# Side-chain swaps in a minibinder against an ArsR family regulator

The target was a DNA-binding transcriptional regulator of the ArsR family from Methylobacteriaceae.

Target sequence: MLNESETLGILIALAQESRLRILRLLLRELPAGLPAGRIAETLGCTPSTLSFHLGHLERVGLVHSRRRAQSIIYAANPETLSGLIGFLSQDCCGGVPESCLPVVPAPAACGPPQELVEG

Starting binder: MSDEEEMLAIFDSMSDAGREDFLDDVVDLFREFLGWRQISEEEYRFFKERLKEMLESFRERFRRRRG

In silico complex, binder last:
């Protein structure tokens, strides 16, 4: 569960156009993610600018990376967005989300193996 | 600089239109994340207002502590 400090860190990361574009792209590429080179090519940004922003996104948990051969693959962490949505929903009705607004469910319900990355 | 100070500095540096764009951008991420299910206009407004309220609450608390 996100605390207030973690939530602020996530919002700071989202308050920059390039990071927002990166995250939108990686959300569309769930669950596999993309190599850094493909991200740079798709968004039209320099490798150094991309590396700087990916580092920030990873620090706050919005993306993760893994090594695959000689490439690094970045993927969005859907649980972080679910956590942010949950944090925002908790204050509405004293932490009773079902009565105020539909809480975005962890997507474990519709297709367990292929939706693991989303939630 | 603490995350609270950094977020408030960013938010305070925005114009009124820029703050609205930021709030819309965040809720648009929720919409894209929920791609298998659209959020209603009412839900969209709810998330946007919650974000605005949260950030303004941080501003009020931070001013009291630092000012």
């Amino acid at each position: 569960m996100l605390n207030e400090s973690e939530t602020l860190g996530i919002l700071i990361a989202l308050a920059q156009e390039s990071r927002l574009r990166i995250l939108r792209l990686l959300l569309r590429e769930l669950p596999a993610g993309l190599p850094a080179g493909r991200i740079a090519e798709t968004l039209g940004c320099t490798p150094s600018t991309l590396s700087f922003h990916l580092g920030h996104l990873e620090r706050v948990g919005l993306v993760h990376s893994r090594r695959r051969a000689q490439s690094i693959i970045y993927a969005a962490n859907p649980e972080t967005l679910s956590g942010l949505i949950g944090f925002l929903s908790q204050d509405c009705c004293g932490g009773v989300p079902e009565s105020c607004l539909p809480v975005v469910p962890a997507p474990a319900a519709c297709g367990p193996p292929q939706e693991l990355v989303e939630g | 600089m603490s995350d609270e100070e950094e977020m408030l500095a960013i938010f305070d540096s925005m114009s009124d239109a820029g703050r609205e764009d930021f709030l819309d951008d965040v809720v648009d991420l929720f919409r894209e994340f929920l791609g298998w299910r659209q959020i209603s206009e009412e839900e969209y407004r709810f998330f946007k207002e919650r974000l605005k309220e949260m950030l303004e609450s941080f501003r009020e608390r931070f001013r009291r502590r630092r000012g």

All structures and binding outcomes here were computed, not measured in experiments.

## 1. D3N

Binder D3, in helix 1, touched target I12. The binder bearing D3N was predicted to engage the target far more tightly than the starting design. N3 kept I12, added G9 and hydrogen-bonded to the S5 backbone, probably because an amide can donate a hydrogen bond where a carboxylate cannot. This variant became the running best.

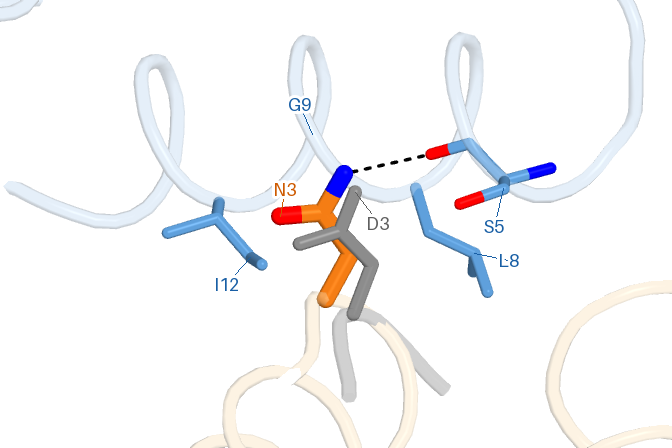
D3N beside target S5, L8, G9 and I12, with the old side chain gray, the new one orange and target residues blue. Only one of the repeated predictions is pictured each time, with dashes for its possible hydrogen bonds; some don't hold up in repeat predictions, and the text doesn't count them.

## 2. E32D

Binder E32, in helix 2, lay against target R24 and formed a salt bridge with it. With E32D, binding was expected to stay about level, and the running best stood. D32 lost the packing but kept the salt bridge, suggesting that the shorter acid sufficed.

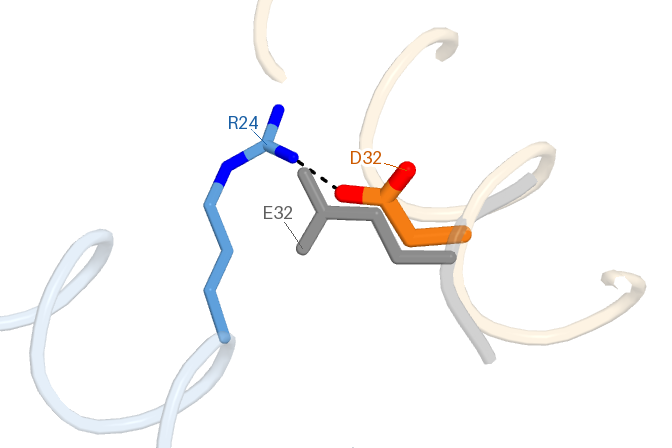
E32D with target R24.

## 3. L55V

Binder L55, in helix 3, only grazed target L8 and L11. L55V was predicted to make binding worse and was dropped. V55 grazed L11 alone. Such faint contacts explain little, though valine's lower helix propensity may have mattered.

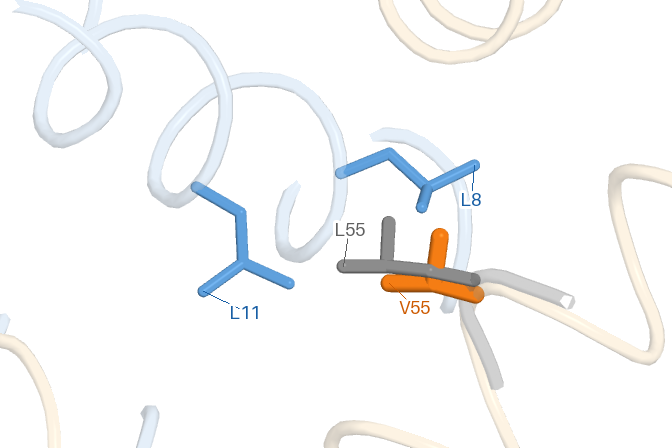
L55V with target L8 and L11.

## 4. L29M

Binder L29, in helix 2, nestled among target L14, L20, L23, R24, L27 and L81. The binder bearing L29M was predicted to hold the target less tightly, so leucine stayed. M29 lost L20 and R24, suggesting that an unbranched chain filled this broad hydrophobic patch less well.

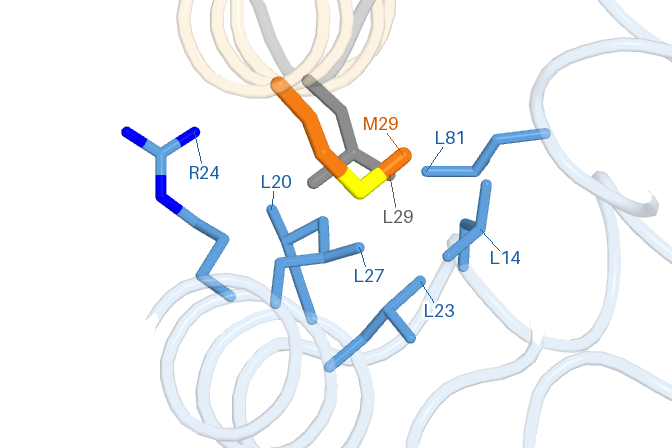
L29M among target L14, L20, L23, R24, L27 and L81.

## 5. S40T

Binder S40 sat in a loop, without lasting target contact. After S40T, expected binding was about level with the running best, and the swap was set aside. T40 also stayed clear of the target, so its extra methyl group probably had little to act on.

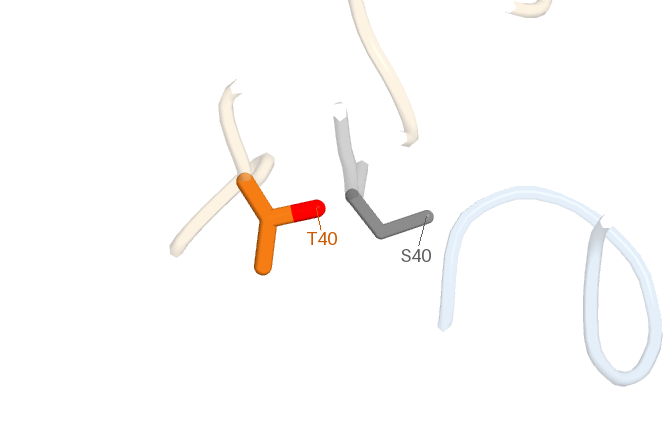
S40T, with no target residue near enough to draw.

## 6. F30A

Binder F30, in helix 2, rested on target L84, I85 and L88. With F30A, the binder was predicted to bind far worse, and the variant was rejected. A30 reached only I85, the binder shifted on the target, and binder L29 lost target L23 and L27. The ring probably anchored helix 2.

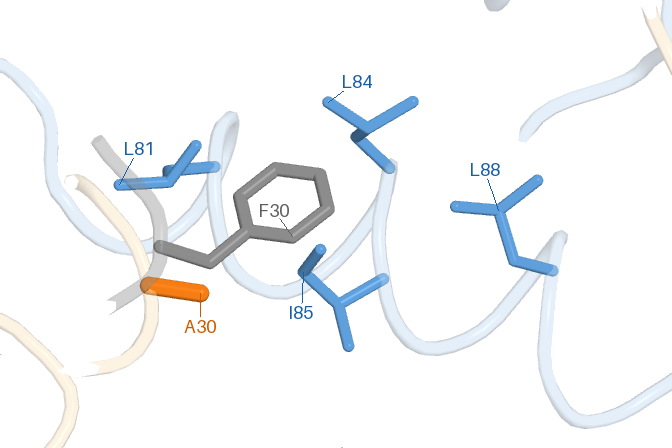
F30A with target L81, L84, I85 and L88.

## 7. F30Q

The next swap put glutamine in place of the same ring over target L84, I85 and L88. The F30Q binder was predicted to engage less tightly than the running best and was discarded. Q30 touched L81 and I85 and hydrogen-bonded to the L81 backbone, but lost L84 and L88. A polar bond apparently could not replace that hydrophobic cover.

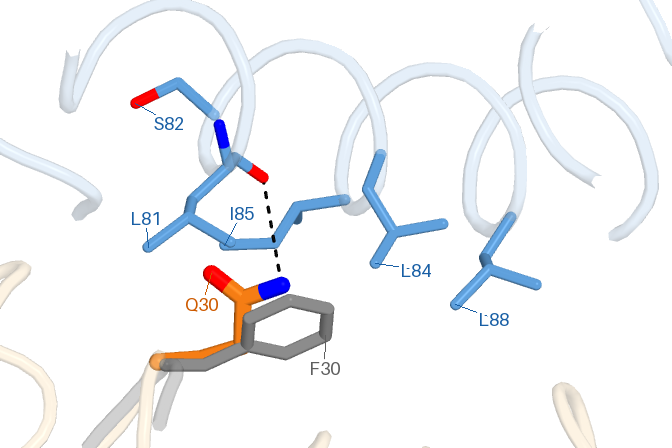
F30Q with target L81, S82, L84, I85 and L88.

## 8. N3D+E32D+R61K

Binder N3 contacted target S5, G9 and I12, while binder E32 and R61 formed salt bridges with target R24 and E4, respectively. With all three swaps, binding was expected to fall sharply, and none was kept. Both salt bridges survived, but D3 retained only I12. Undoing the swap of variant 1 was the likeliest cause, since E32D alone had been neutral, although R61K was never tested separately.

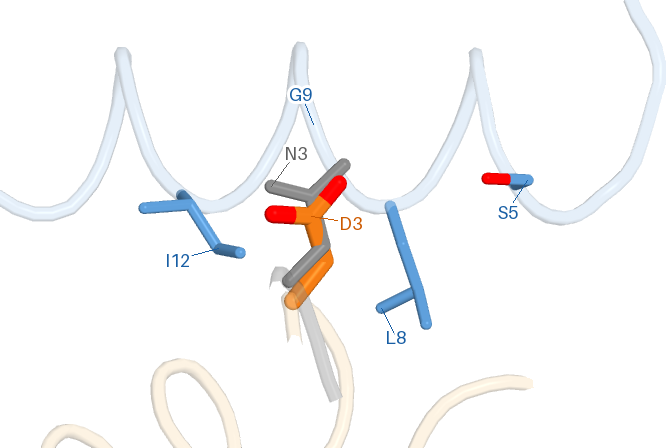
The N3D swap with target S5, L8, G9 and I12.

## 9. M7V

Binder M7, in helix 1, lay across target L8, L11 and I12. M7V was predicted to make binding far worse and was not adopted. V7 kept L8 and I12 but lost L11, probably because it was too short to span this hydrophobic face.

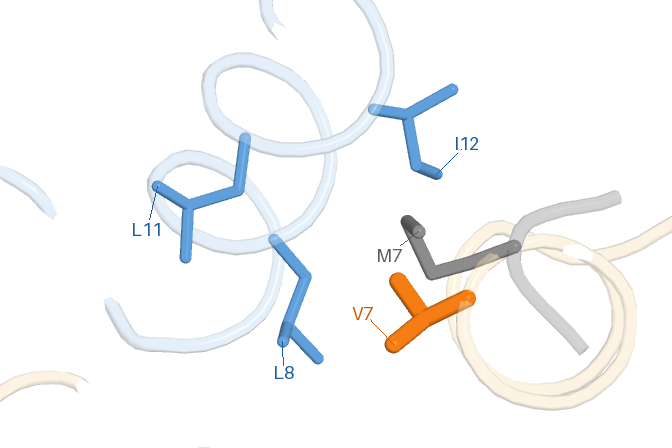
M7V with target L8, L11 and I12.

## 10. M54Y

Binder M54, in helix 3, touched target T7, L11 and F87. The binder bearing M54Y was predicted to engage more tightly and became the running best. Y54 met target E4, L8, F87 and L88 and hydrogen-bonded to that glutamate. A broad aromatic ring probably fitted better between these two target helices.

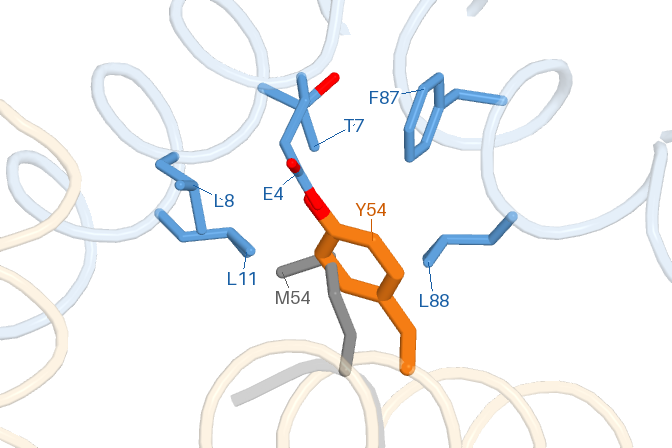
M54Y with target E4, T7, L8, L11, F87 and L88.

## 11. F33W+W36V+R37M

In binder helix 2, F33 contacted target L27, P78, L81, I85 and C110, W36 touched target G111 and P113, and R37 had no stable partner. With these swaps, binding was expected to decrease, so the running best remained. W33 exchanged C110 for S82, and neither V36 nor M37 held the target. Crowding at position 33 or the lost W36 contacts could have been responsible, but no swap was isolated.

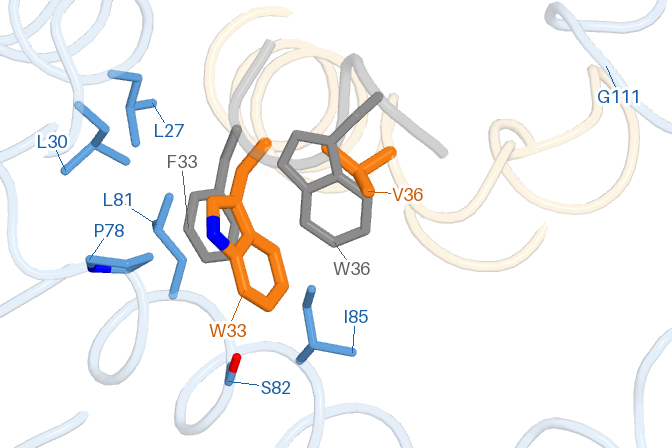
F33W and W36V with target L27, P78, L81, S82, I85 and G111.

## 12. L29I+E32D+E42A

Binder L29 touched target L14, L23, R24, L27 and L81, binder E32 paired with target R24 and R28, and binder E42, in helix 3, had no lasting contact. The combination was predicted to bind better, and all three swaps were carried forward. I29 traded L14 for L20, D32 kept only the R24 salt bridge, and A42 remained off the target. Isoleucine may have fitted the patch better, or alanine may have steadied its helix, but their effects were not separated.

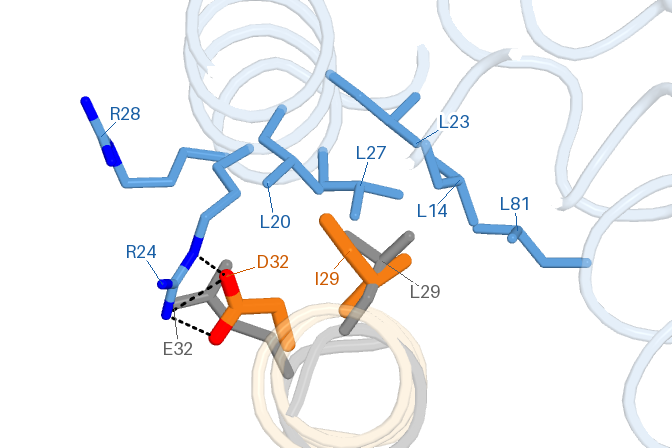
L29I and E32D with target L14, L20, L23, R24, L27, R28 and L81.

## 13. Y54F

Binder Y54 hydrogen-bonded to target E4 and lay against L8, F87 and L88. The Y54F binder was predicted to engage about as tightly as the running best, so tyrosine stayed. F54 lost the hydrogen bond but kept the packing and added T7 and L11. The ring therefore seemed more important than the hydroxyl.

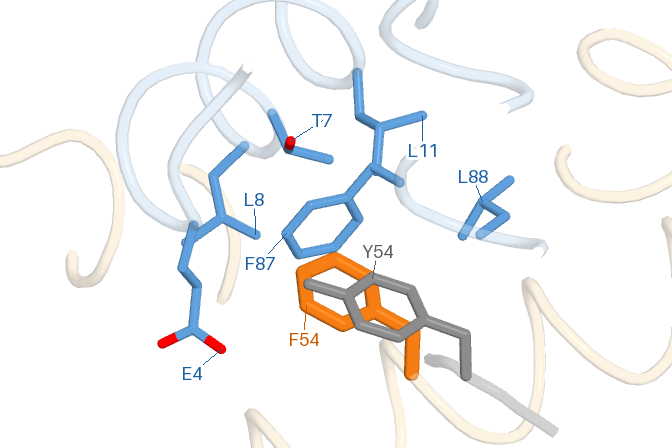
Y54F with target E4, T7, L8, L11, F87 and L88.

## 14. F62D

Binder F62, late in helix 3, made no persistent target contact. After F62D, binding was expected to weaken, and the swap was dropped. D62 made none either, so the contacts did not explain the result. Replacing a ring with a charge may have disturbed the binder's own fold.

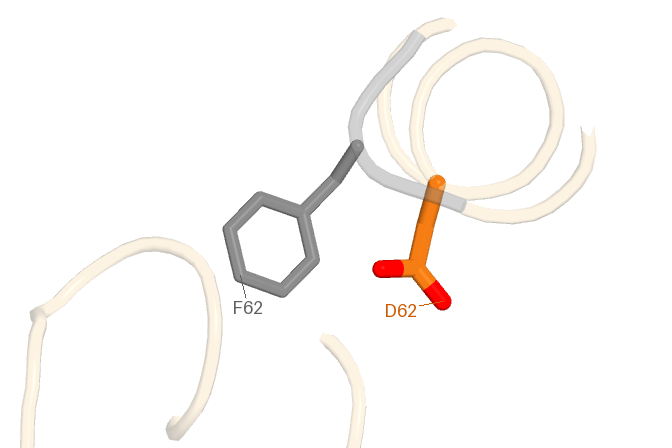
F62D, with the old binder overlaid on the new pose and no target residue near enough to draw.

## 15. S57D

Binder S57, in helix 3, had no regular partner on the target. With S57D, the binder was predicted to bind about equally well, leaving the running best unchanged. D57 also lacked a partner, which probably explained why the charge was tolerated.

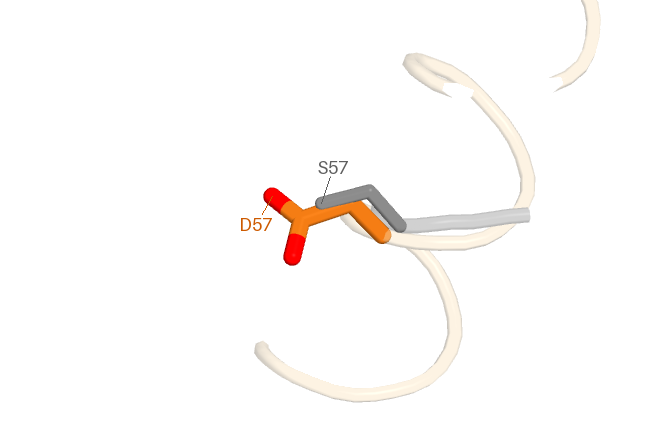
S57D, with no target residue close enough to show.

## 16. V26L

Binder V26, in helix 2, sat against target L11 and L14. The V26L binder was predicted to engage far less tightly and was rejected. L26 touched the same residues, but binder F47, L51 and Y54 lost target I85, L11 and L8, respectively. The larger side chain may have wedged helix 3 away from the target.

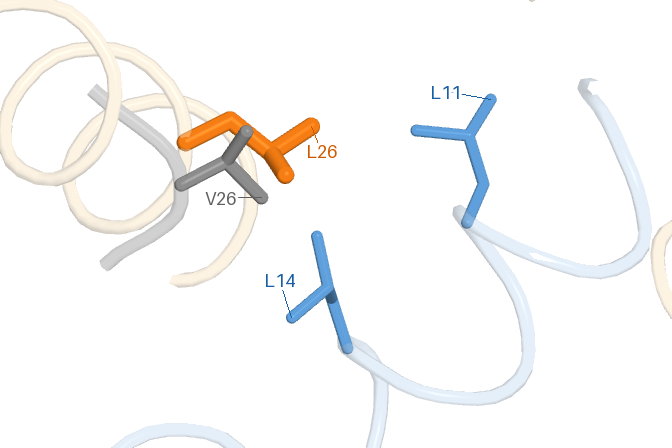
V26L with target L11 and L14.

## 17. E53A

Binder E53, in helix 3, formed no lasting target contact. With E53A, expected binding stayed about level, and the swap was not retained. A53 formed none either, suggesting that this position lay outside the working interface.

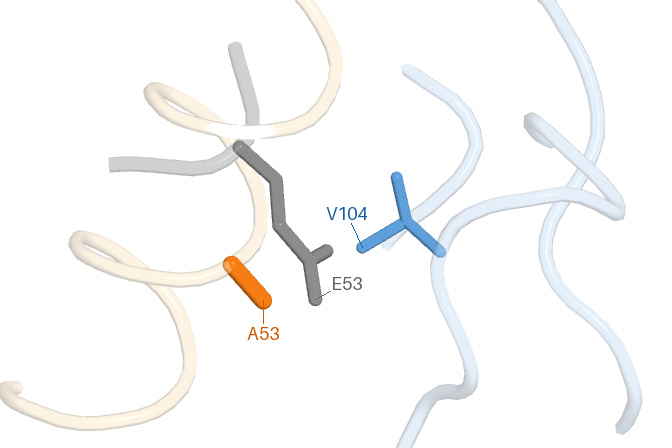
E53A with target V104.

## 18. F47A

Binder F47, in helix 3, touched target I85. F47A was predicted to make binding worse, so phenylalanine stayed. A47 still reached I85, but binder V26 lost target L11, and binder I29 lost L23 and L27 while gaining L14. The ring may have helped hold helix 2 in position.

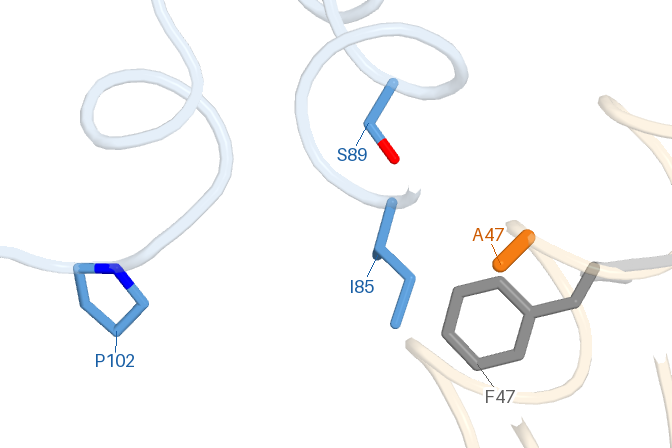
F47A with target I85, S89 and P102.

## What the predictions favor

The best design was variant 12, carrying D3N+L29I+E32D+E42A+M54Y. It was predicted to bind far better than the start, with a confidently modelled interface.

Final binder: MSNEEEMLAIFDSMSDAGREDFLDDVVDIFRDFLGWRQISEAEYRFFKERLKEYLESFRERFRRRRG

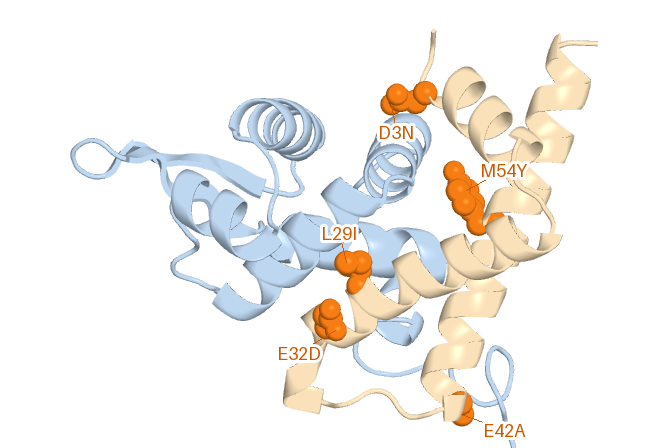
The final complex, with the target pale blue, the binder pale orange and side chains that differ from the start as orange spheres.

The predictions favor a closely fitted hydrophobic face. Target L8, L11, I12 and L14 suit a long side chain at binder position 7 and a compact valine at 26. The patch around target L20, L23 and L27 suits branched leucine or isoleucine at binder 29, with F33 alongside. Target L84, I85, F87 and L88 suit aromatic rings at binder 30, 47 and 54, the last either tyrosine or phenylalanine.

At the rim, the predictions favor asparagine at binder 3 for the target S5 backbone. Either acid at binder 32 paired with target R24, and binder R61 paired with target E4. Binder positions 40, 53 and 57 tolerated the swaps tried.

The changes to avoid are aspartate at binder 3, shrinking M7, F30 or F47, making position 30 polar, enlarging V26 and placing methionine at 29. The predicted losses from L55V and F62D also argue for keeping those hydrophobic binder residues, even though they make little or no contact with the target.